# A minibinder against the methyltransferase RlmH

The target is the rRNA large subunit m3Psi methyltransferase RlmH from Helicobacter bilis.

Target sequence: MQYYSKACKGFGATLSFFNLFNKKIQEAQKQDSNIAKQSYTMAFSKYLDKQSVLLDAEGEKLTSIGFSRMIESYSTQSGIIKFFIAGAFGFEKEVLEQHKTISLSTLTFSHEIAKIVLVEQIYRSLSIINKHPYHKL

Starting binder sequence: GRLSEAIKFQKEILEDNPDMSKKDKKMIRKQIKFLKYLKKTGSKHRLTLKDAMDVAREQLDSGGNIFIYLNVFN

A model of the two together, with the target as the first chain:
Amino acid sequence: MQYYSKACKGFGATLSFFNLFNKKIQEAQKQDSNIAKQSYTMAFSKYLDKQSVLLDAEGEKLTSIGFSRMIESYSTQSGIIKFFIAGAFGFEKEVLEQHKTISLSTLTFSHEIAKIVLVEQIYRSLSIINKHPYHKL
Amino acid sequence: GRLSEAIKFQKEILEDNPDMSKKDKKMIRKQIKFLKYLKKTGSKHRLTLKDAMDVAREQLDSGGNIFIYLNVFN
């Protein structure tokens, strides 16, 4: 199996993963939820911009079609989208209010499952945008 | 172009986050190596949805603080 970036190159795209979990976050998570949320923001702050989409349970709920329209919109503008999944305690309210926020489902997912669902939706969107028939596994 | 910008961004994250775990730094270095390969070769390799999902599952990390950078060339 090749790197994940290679899979998305076949659709004129690359995906890269960054885990910014560090010792400050580990220590913050032992204290309380607000300190934990602040630590996630500190780790993300330099990379949060207009090309950022936050995943949160209270975000805008998108269908697969809605998700693909969002991807297509970013692709015609900058060609770059950054999807952020905060640690276990979630995002600070102020951060959610300052950025585009989406929800993948009304159901609560673990970080592992949310990541997989997100990647599947991205892949599906790329297939639609490239007018490629969706292939079942 | 777009691949050079992506490679630069990966390197900036390594420089910005020196206390990142060895596992996470290794992942970024692997991503850089792959992006450089694509830039050099202009690769047109195509992978299935299954392969993409298998990569995502290999990178599962409970309790992580992550972002996923999508770059669409068109």

All structures and binding outcomes described here are computed predictions, and none comes from an assay.

## The binder's strand and helices 1 and 2

The first design carries F67Y in the binder's strand and is predicted to bind worse than the starting design. F67 lies against the target's F18, L20, F44, Y47, K82 and F84. Tyrosine keeps the backbone hydrogen bonding to target F18 but loses touch with L20, F44 and Y47. A hydroxyl is costly to bury without a partner, which may keep the ring from settling into this largely nonpolar pocket.

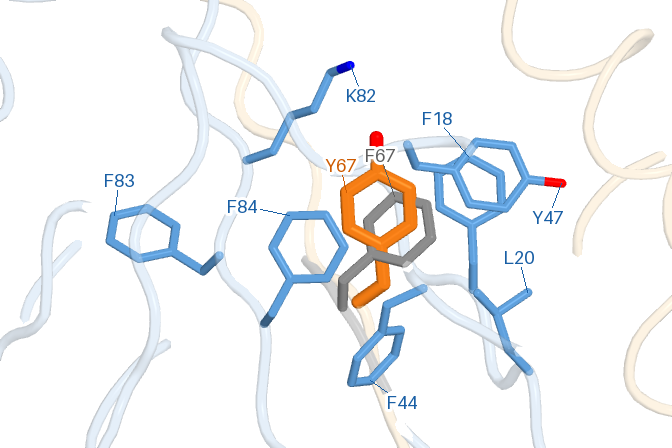
Binder substitution F67Y near target F18, L20, F44, Y47 and F84, with the old side chain gray, the new one orange and target residues blue. Dashes in these pictures mark polar contacts in a single prediction; the text goes by what most predictions agree on, which may be fewer bonds.

With D16I in helix 1, predicted affinity falls sharply, and the starting design remains the running best. The aspartate forms a salt bridge with target K46 and a hydrogen bond with target Y47, and isoleucine can make neither. The variant has no reliably modelled position on the target, so it is unclear whether the lost bonds or the branched side chain are responsible.

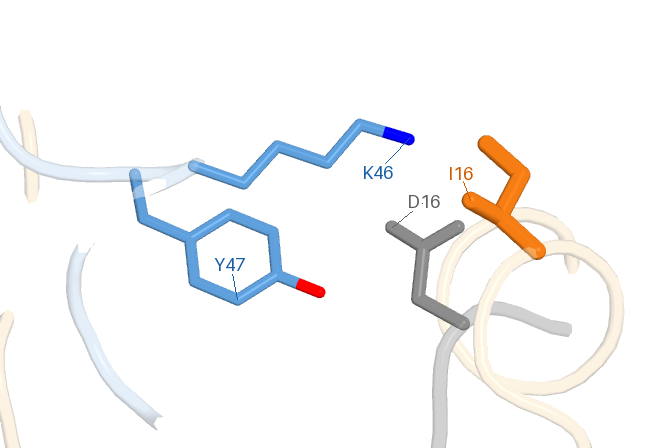
D16I laid onto the earlier design's pose, with target K46 and Y47.

Q31S, in helix 2, has a large negative predicted effect and is dropped. Glutamine rests against target S16 and hydrogen bonds to the backbone of target F17. Serine does neither and touches target Y4 instead, while binder I66 loses contact with target I85. The shorter side chain probably cannot reach the target's strand, though these contacts do not fully explain so large a loss.

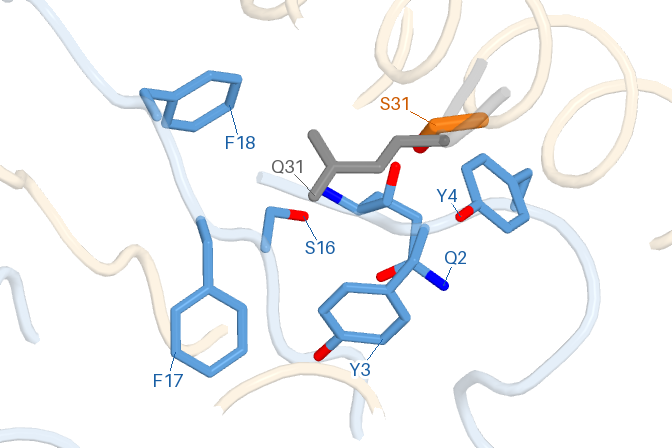
Q31S with target Y4, S16, F17 and F18.

## The strand and the nearby start of helix 1

When the strand takes N71L, the modelled interaction gets stronger, and this design becomes the running best. Asparagine contributes only backbone pairing with target T14. Leucine pairs with target I81 instead and nestles against the target's L15, I71 and I122, a site previously held by binder L70.

The pose changes accordingly: the strand appears to slip by one residue, so that its side chains inherit their neighbours' surroundings. Binder R2 and E5 gain hydrogen bonds to the target, while binder D24 and Q31 lose theirs to target N19 and F17. Leucine suits the nonpolar site, but the benefit may come from the whole rearrangement.

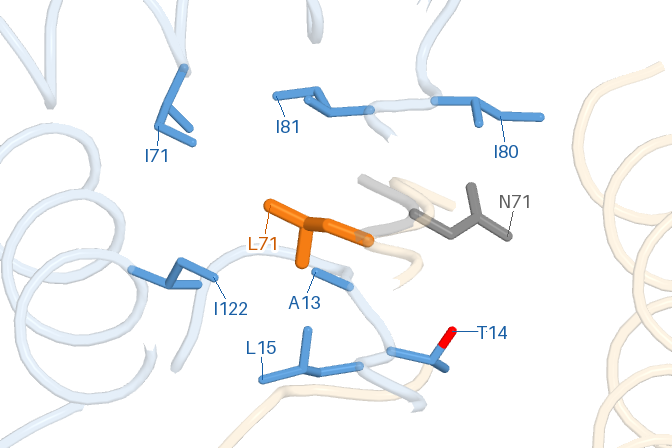
N71L with target T14, L15, I71, I81 and I122.

Adding R2W to the new running best leaves predicted affinity about the same, and it is not retained. Arginine, at the start of helix 1, hydrogen bonds to the backbone of target S75 and touches G79. Tryptophan gives up that bond and spreads over target S78, G79 and I80, while binder E5 loses its bond to target Q51. The broader packing may offset the polar losses, or this edge may simply contribute little.

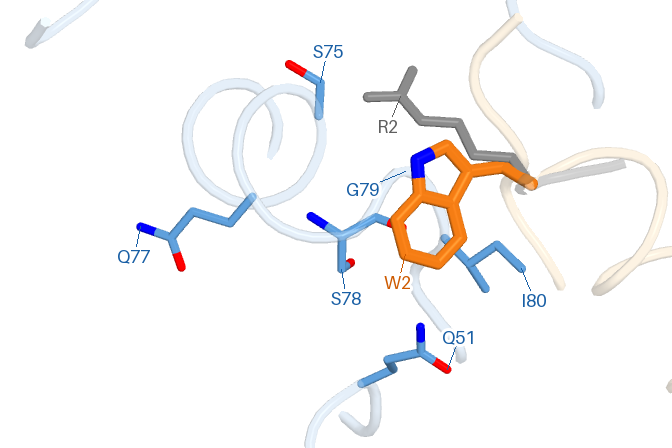
R2W with target Q51, S75, S78, G79 and I80.

F67Y, now made alongside N71L, has a neutral predicted effect and is not kept. In the shifted strand, binder residue 67 faces the target's F17, N19 and K115 and pairs with the backbone of I85. Tyrosine preserves all of this. These more polar surroundings plausibly accommodate a hydroxyl better than the pocket it met before. The verdict on a substitution holds only for the pose in which it is made.

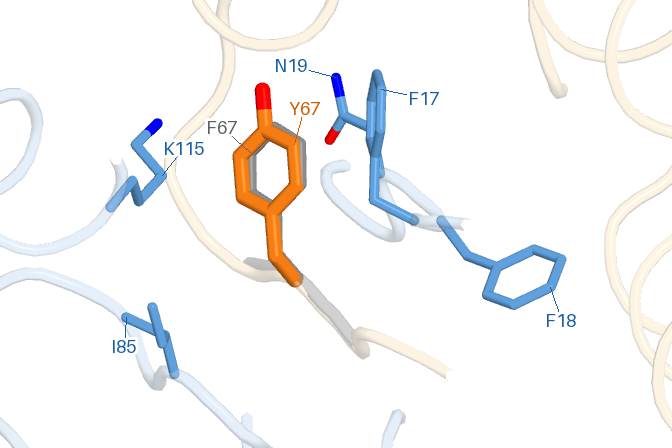
F67Y with target F17, N19, I85 and K115.

## Helix 3 and the loop leading into it

The design with L49N is predicted to bind about as well as the running best, which stays unchanged. Leucine and asparagine both lean on target Y123 from helix 3. Since a polar amide serves as well as a hydrocarbon, this contact probably depends little on burying nonpolar surface.

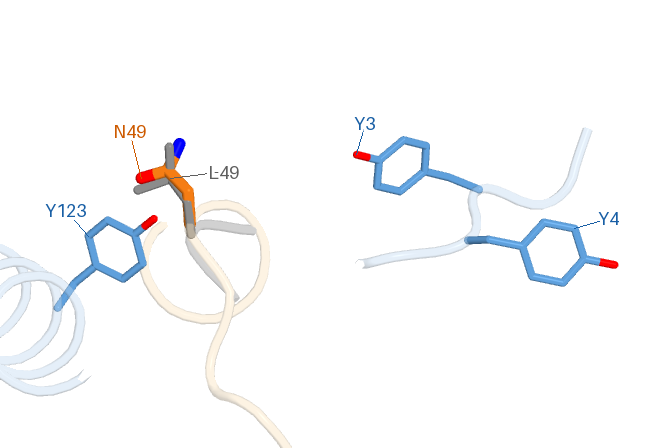
L49N with target Y3, Y4 and Y123.

Predicted affinity rises with L47F, which joins N71L in the running best. From the loop before helix 3, the leucine touches the target's A13, L15 and L126. Phenylalanine keeps these partners and also reaches target Y123. Elsewhere, binder V55 and N74 gain contacts while binder L60 and I66 each give some up. The larger ring likely fills the nonpolar space between the target's strand and helix more completely, with an aromatic neighbour to pack against.

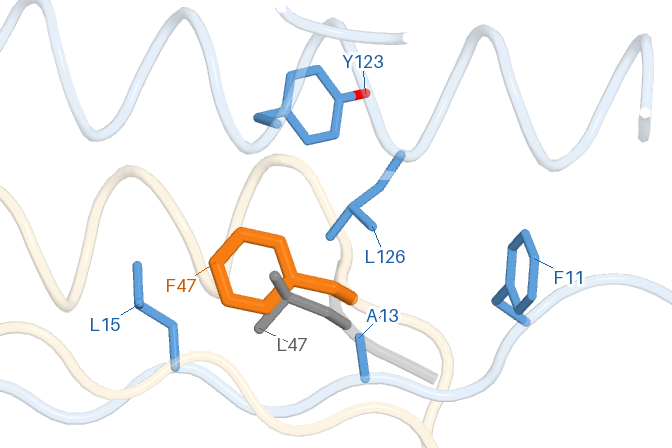
L47F with target A13, L15, Y123 and L126.

Next door, R46F makes no appreciable difference to the modelled interaction and is set aside. Arginine only grazes target C8 and N130. Phenylalanine lies along target K9, F11 and G12, but binder F47 loses its contact with target A13. A ring added here may gain surface only at its neighbour's expense.

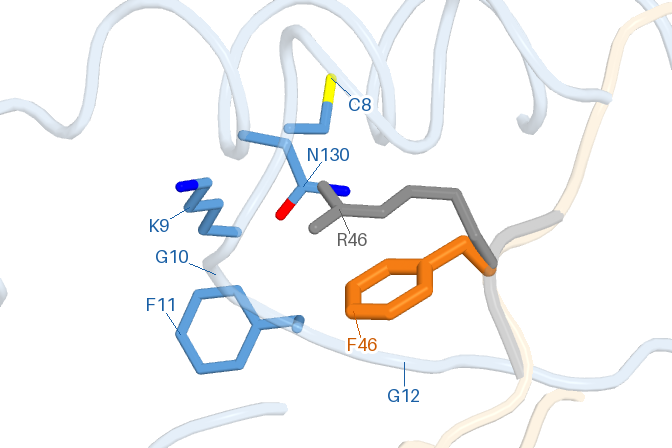
R46F with target C8, K9, F11, G12 and N130.

## Contacts along the target's strand, from S16 to L20

Q10N in helix 1 leaves predicted binding essentially unchanged, so glutamine stays. The shorter asparagine still touches target F18 but no longer hydrogen bonds to target S16, and binder Q31 loses its own bond to S16 as well. These bonds seem to add little in this pose, perhaps because water can satisfy the same groups.

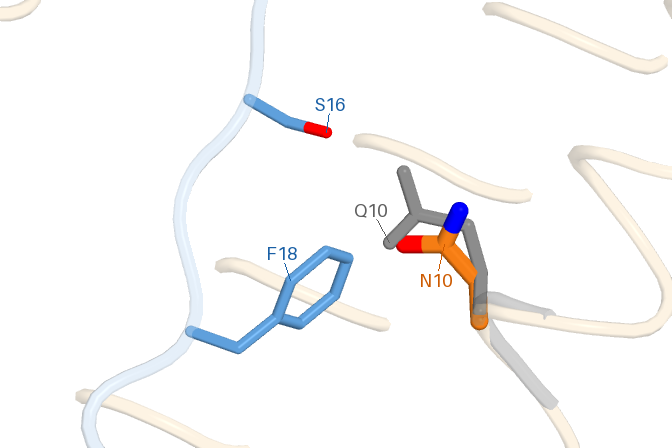
Q10N with target S16 and F18.

For N65D, in the loop leading into the binder's strand, the predicted effect is again neutral, and the running best stands. Both side chains touch target H111, but aspartate brings a negative charge close to target E112. Any repulsion appears mild, possibly eased by solvent or by the target's nearby K115.

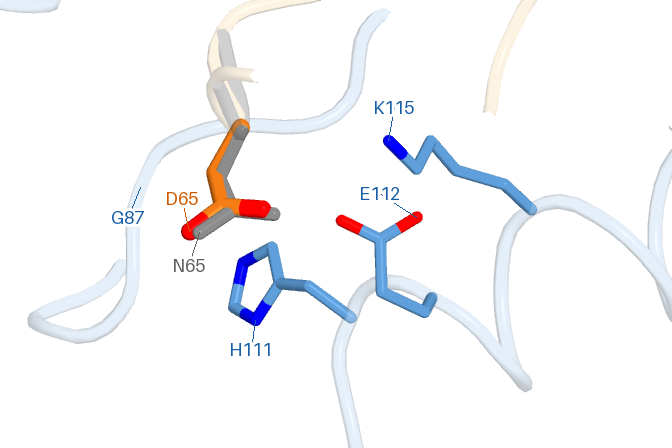
N65D with target H111, E112 and K115.

The I68L design is predicted to bind neither better nor worse and is not carried forward. Binder I68 now occupies the pocket that F67 held at the start, among the target's F18, L20, F44, Y47 and F84. Leucine keeps the backbone pairing with F18 and all of these neighbours except F44. The pocket apparently accepts either shape of a medium-sized hydrocarbon side chain.

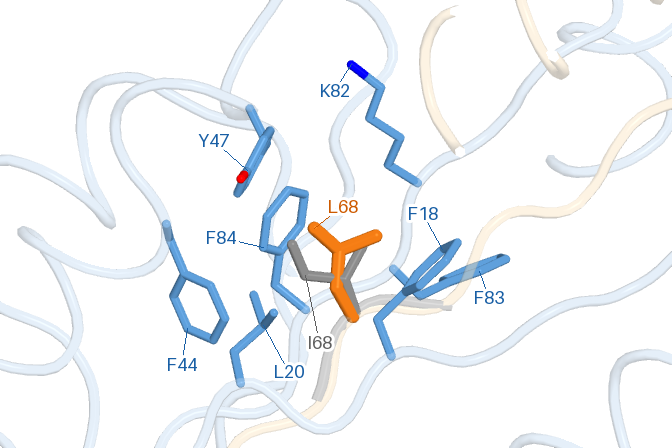
I68L with target F18, L20, F44, Y47 and F84.

## The flanks of the interface

With D16A, predicted affinity holds steady, and aspartate is retained. Alanine forfeits the salt bridge to target K46 and the hydrogen bond to target Y47, and hardly reaches either residue. Those bonds therefore look dispensable in the running best. The earlier loss with D16I may reflect isoleucine's bulk and branching, or a starting pose that relied more on the aspartate. The two substitutions are made in different backgrounds, so the question stays open.

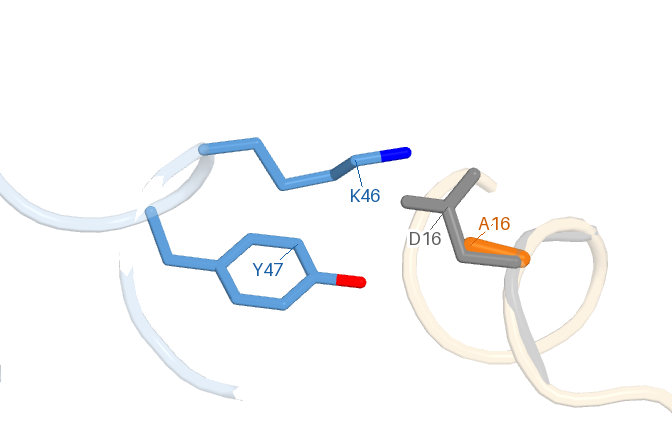
D16A with target K46 and Y47.

R2P yields a modelled interaction of about the same strength and is not adopted. Proline loses arginine's hydrogen bond to the backbone of target S75 and sits against target G79 and I80. It is generally tolerated at the start of a helix, where its missing backbone NH is not needed. With arginine, tryptophan and proline faring alike, this position seems to impose few demands.

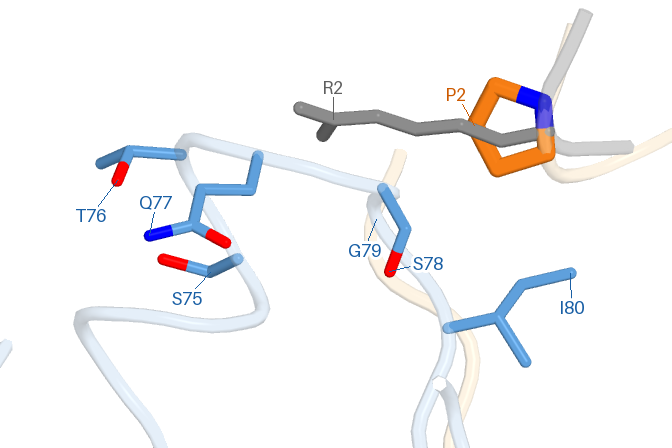
R2P with target S75, G79 and I80.

In the strand, L70M has no clear predicted effect, and leucine remains. Methionine keeps the backbone pairing with target S16 and the packing against F18 and K82, and it extends to target I80. Binder Y69 meanwhile loses contact with target L15. Either flexible nonpolar side chain seems adequate here.

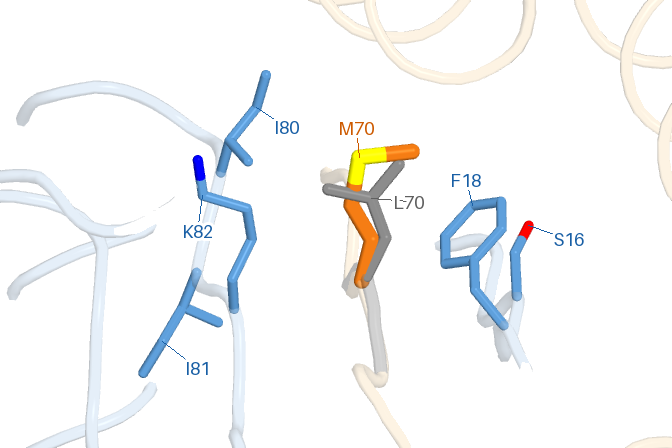
L70M with target S16, F18, I80 and K82.

A52K, in helix 3, leaves predicted affinity where it is and is not kept. Alanine touches only target Y123, whereas lysine also lies along V119 and E120 and forms a salt bridge with the latter. The cost of stripping water from the charges and restraining a long side chain may cancel what the bridge provides.

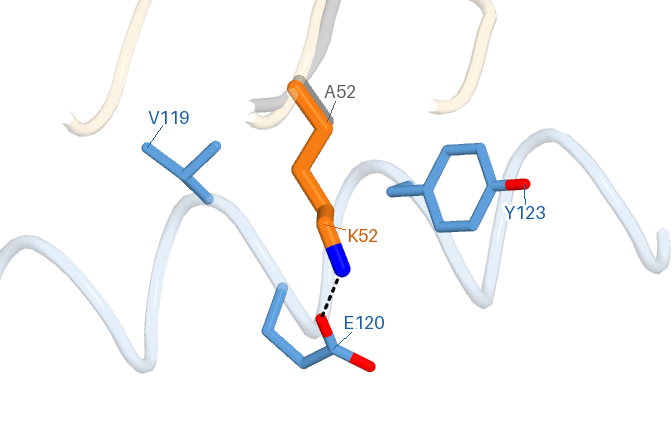
A52K with target V119, E120 and Y123.

## What the predictions favor on RlmH

The best design overall is N71L+L47F. It is predicted to bind far better than the starting design, and its interface is modelled with confidence.

Final binder sequence: GRLSEAIKFQKEILEDNPDMSKKDKKMIRKQIKFLKYLKKTGSKHRFTLKDAMDVAREQLDSGGNIFIYLLVFN

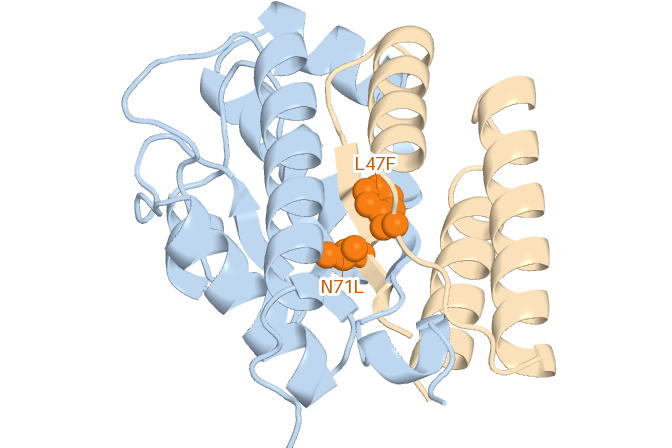
The final complex, with the target pale blue, the binder pale orange and the substituted side chains F47 and L71 as orange spheres.

The predictions favor a binder strand that pairs along both edges, with target T14, S16 and F18 on one side and I81, F83 and I85 on the other. On one face, binder position 71 favors a nonpolar residue such as leucine against target L15, I71 and I122, in line with binder Y69 and F73. On the other, position 68 takes isoleucine or leucine in the pocket of target F18, L20, Y47 and F84, and position 70 takes leucine or methionine. Beside the strand, phenylalanine is favored over leucine at binder position 47, where it spans target A13, L15, Y123 and L126. Binder F9, I13 and I28 also cover target F18, although no substitution tests them.

Binder positions 2, 10, 46, 49, 52 and 65 tolerate the substitutions tried, and neither an added salt bridge nor extra peripheral packing raises predicted affinity. The choices to avoid, all seen in the starting pose, are tyrosine in the pocket by target L20 and F44, isoleucine at binder position 16 and serine at binder position 31. Above all, the predictions favor well-fitted nonpolar side chains on and beside a strand anchored by its backbone.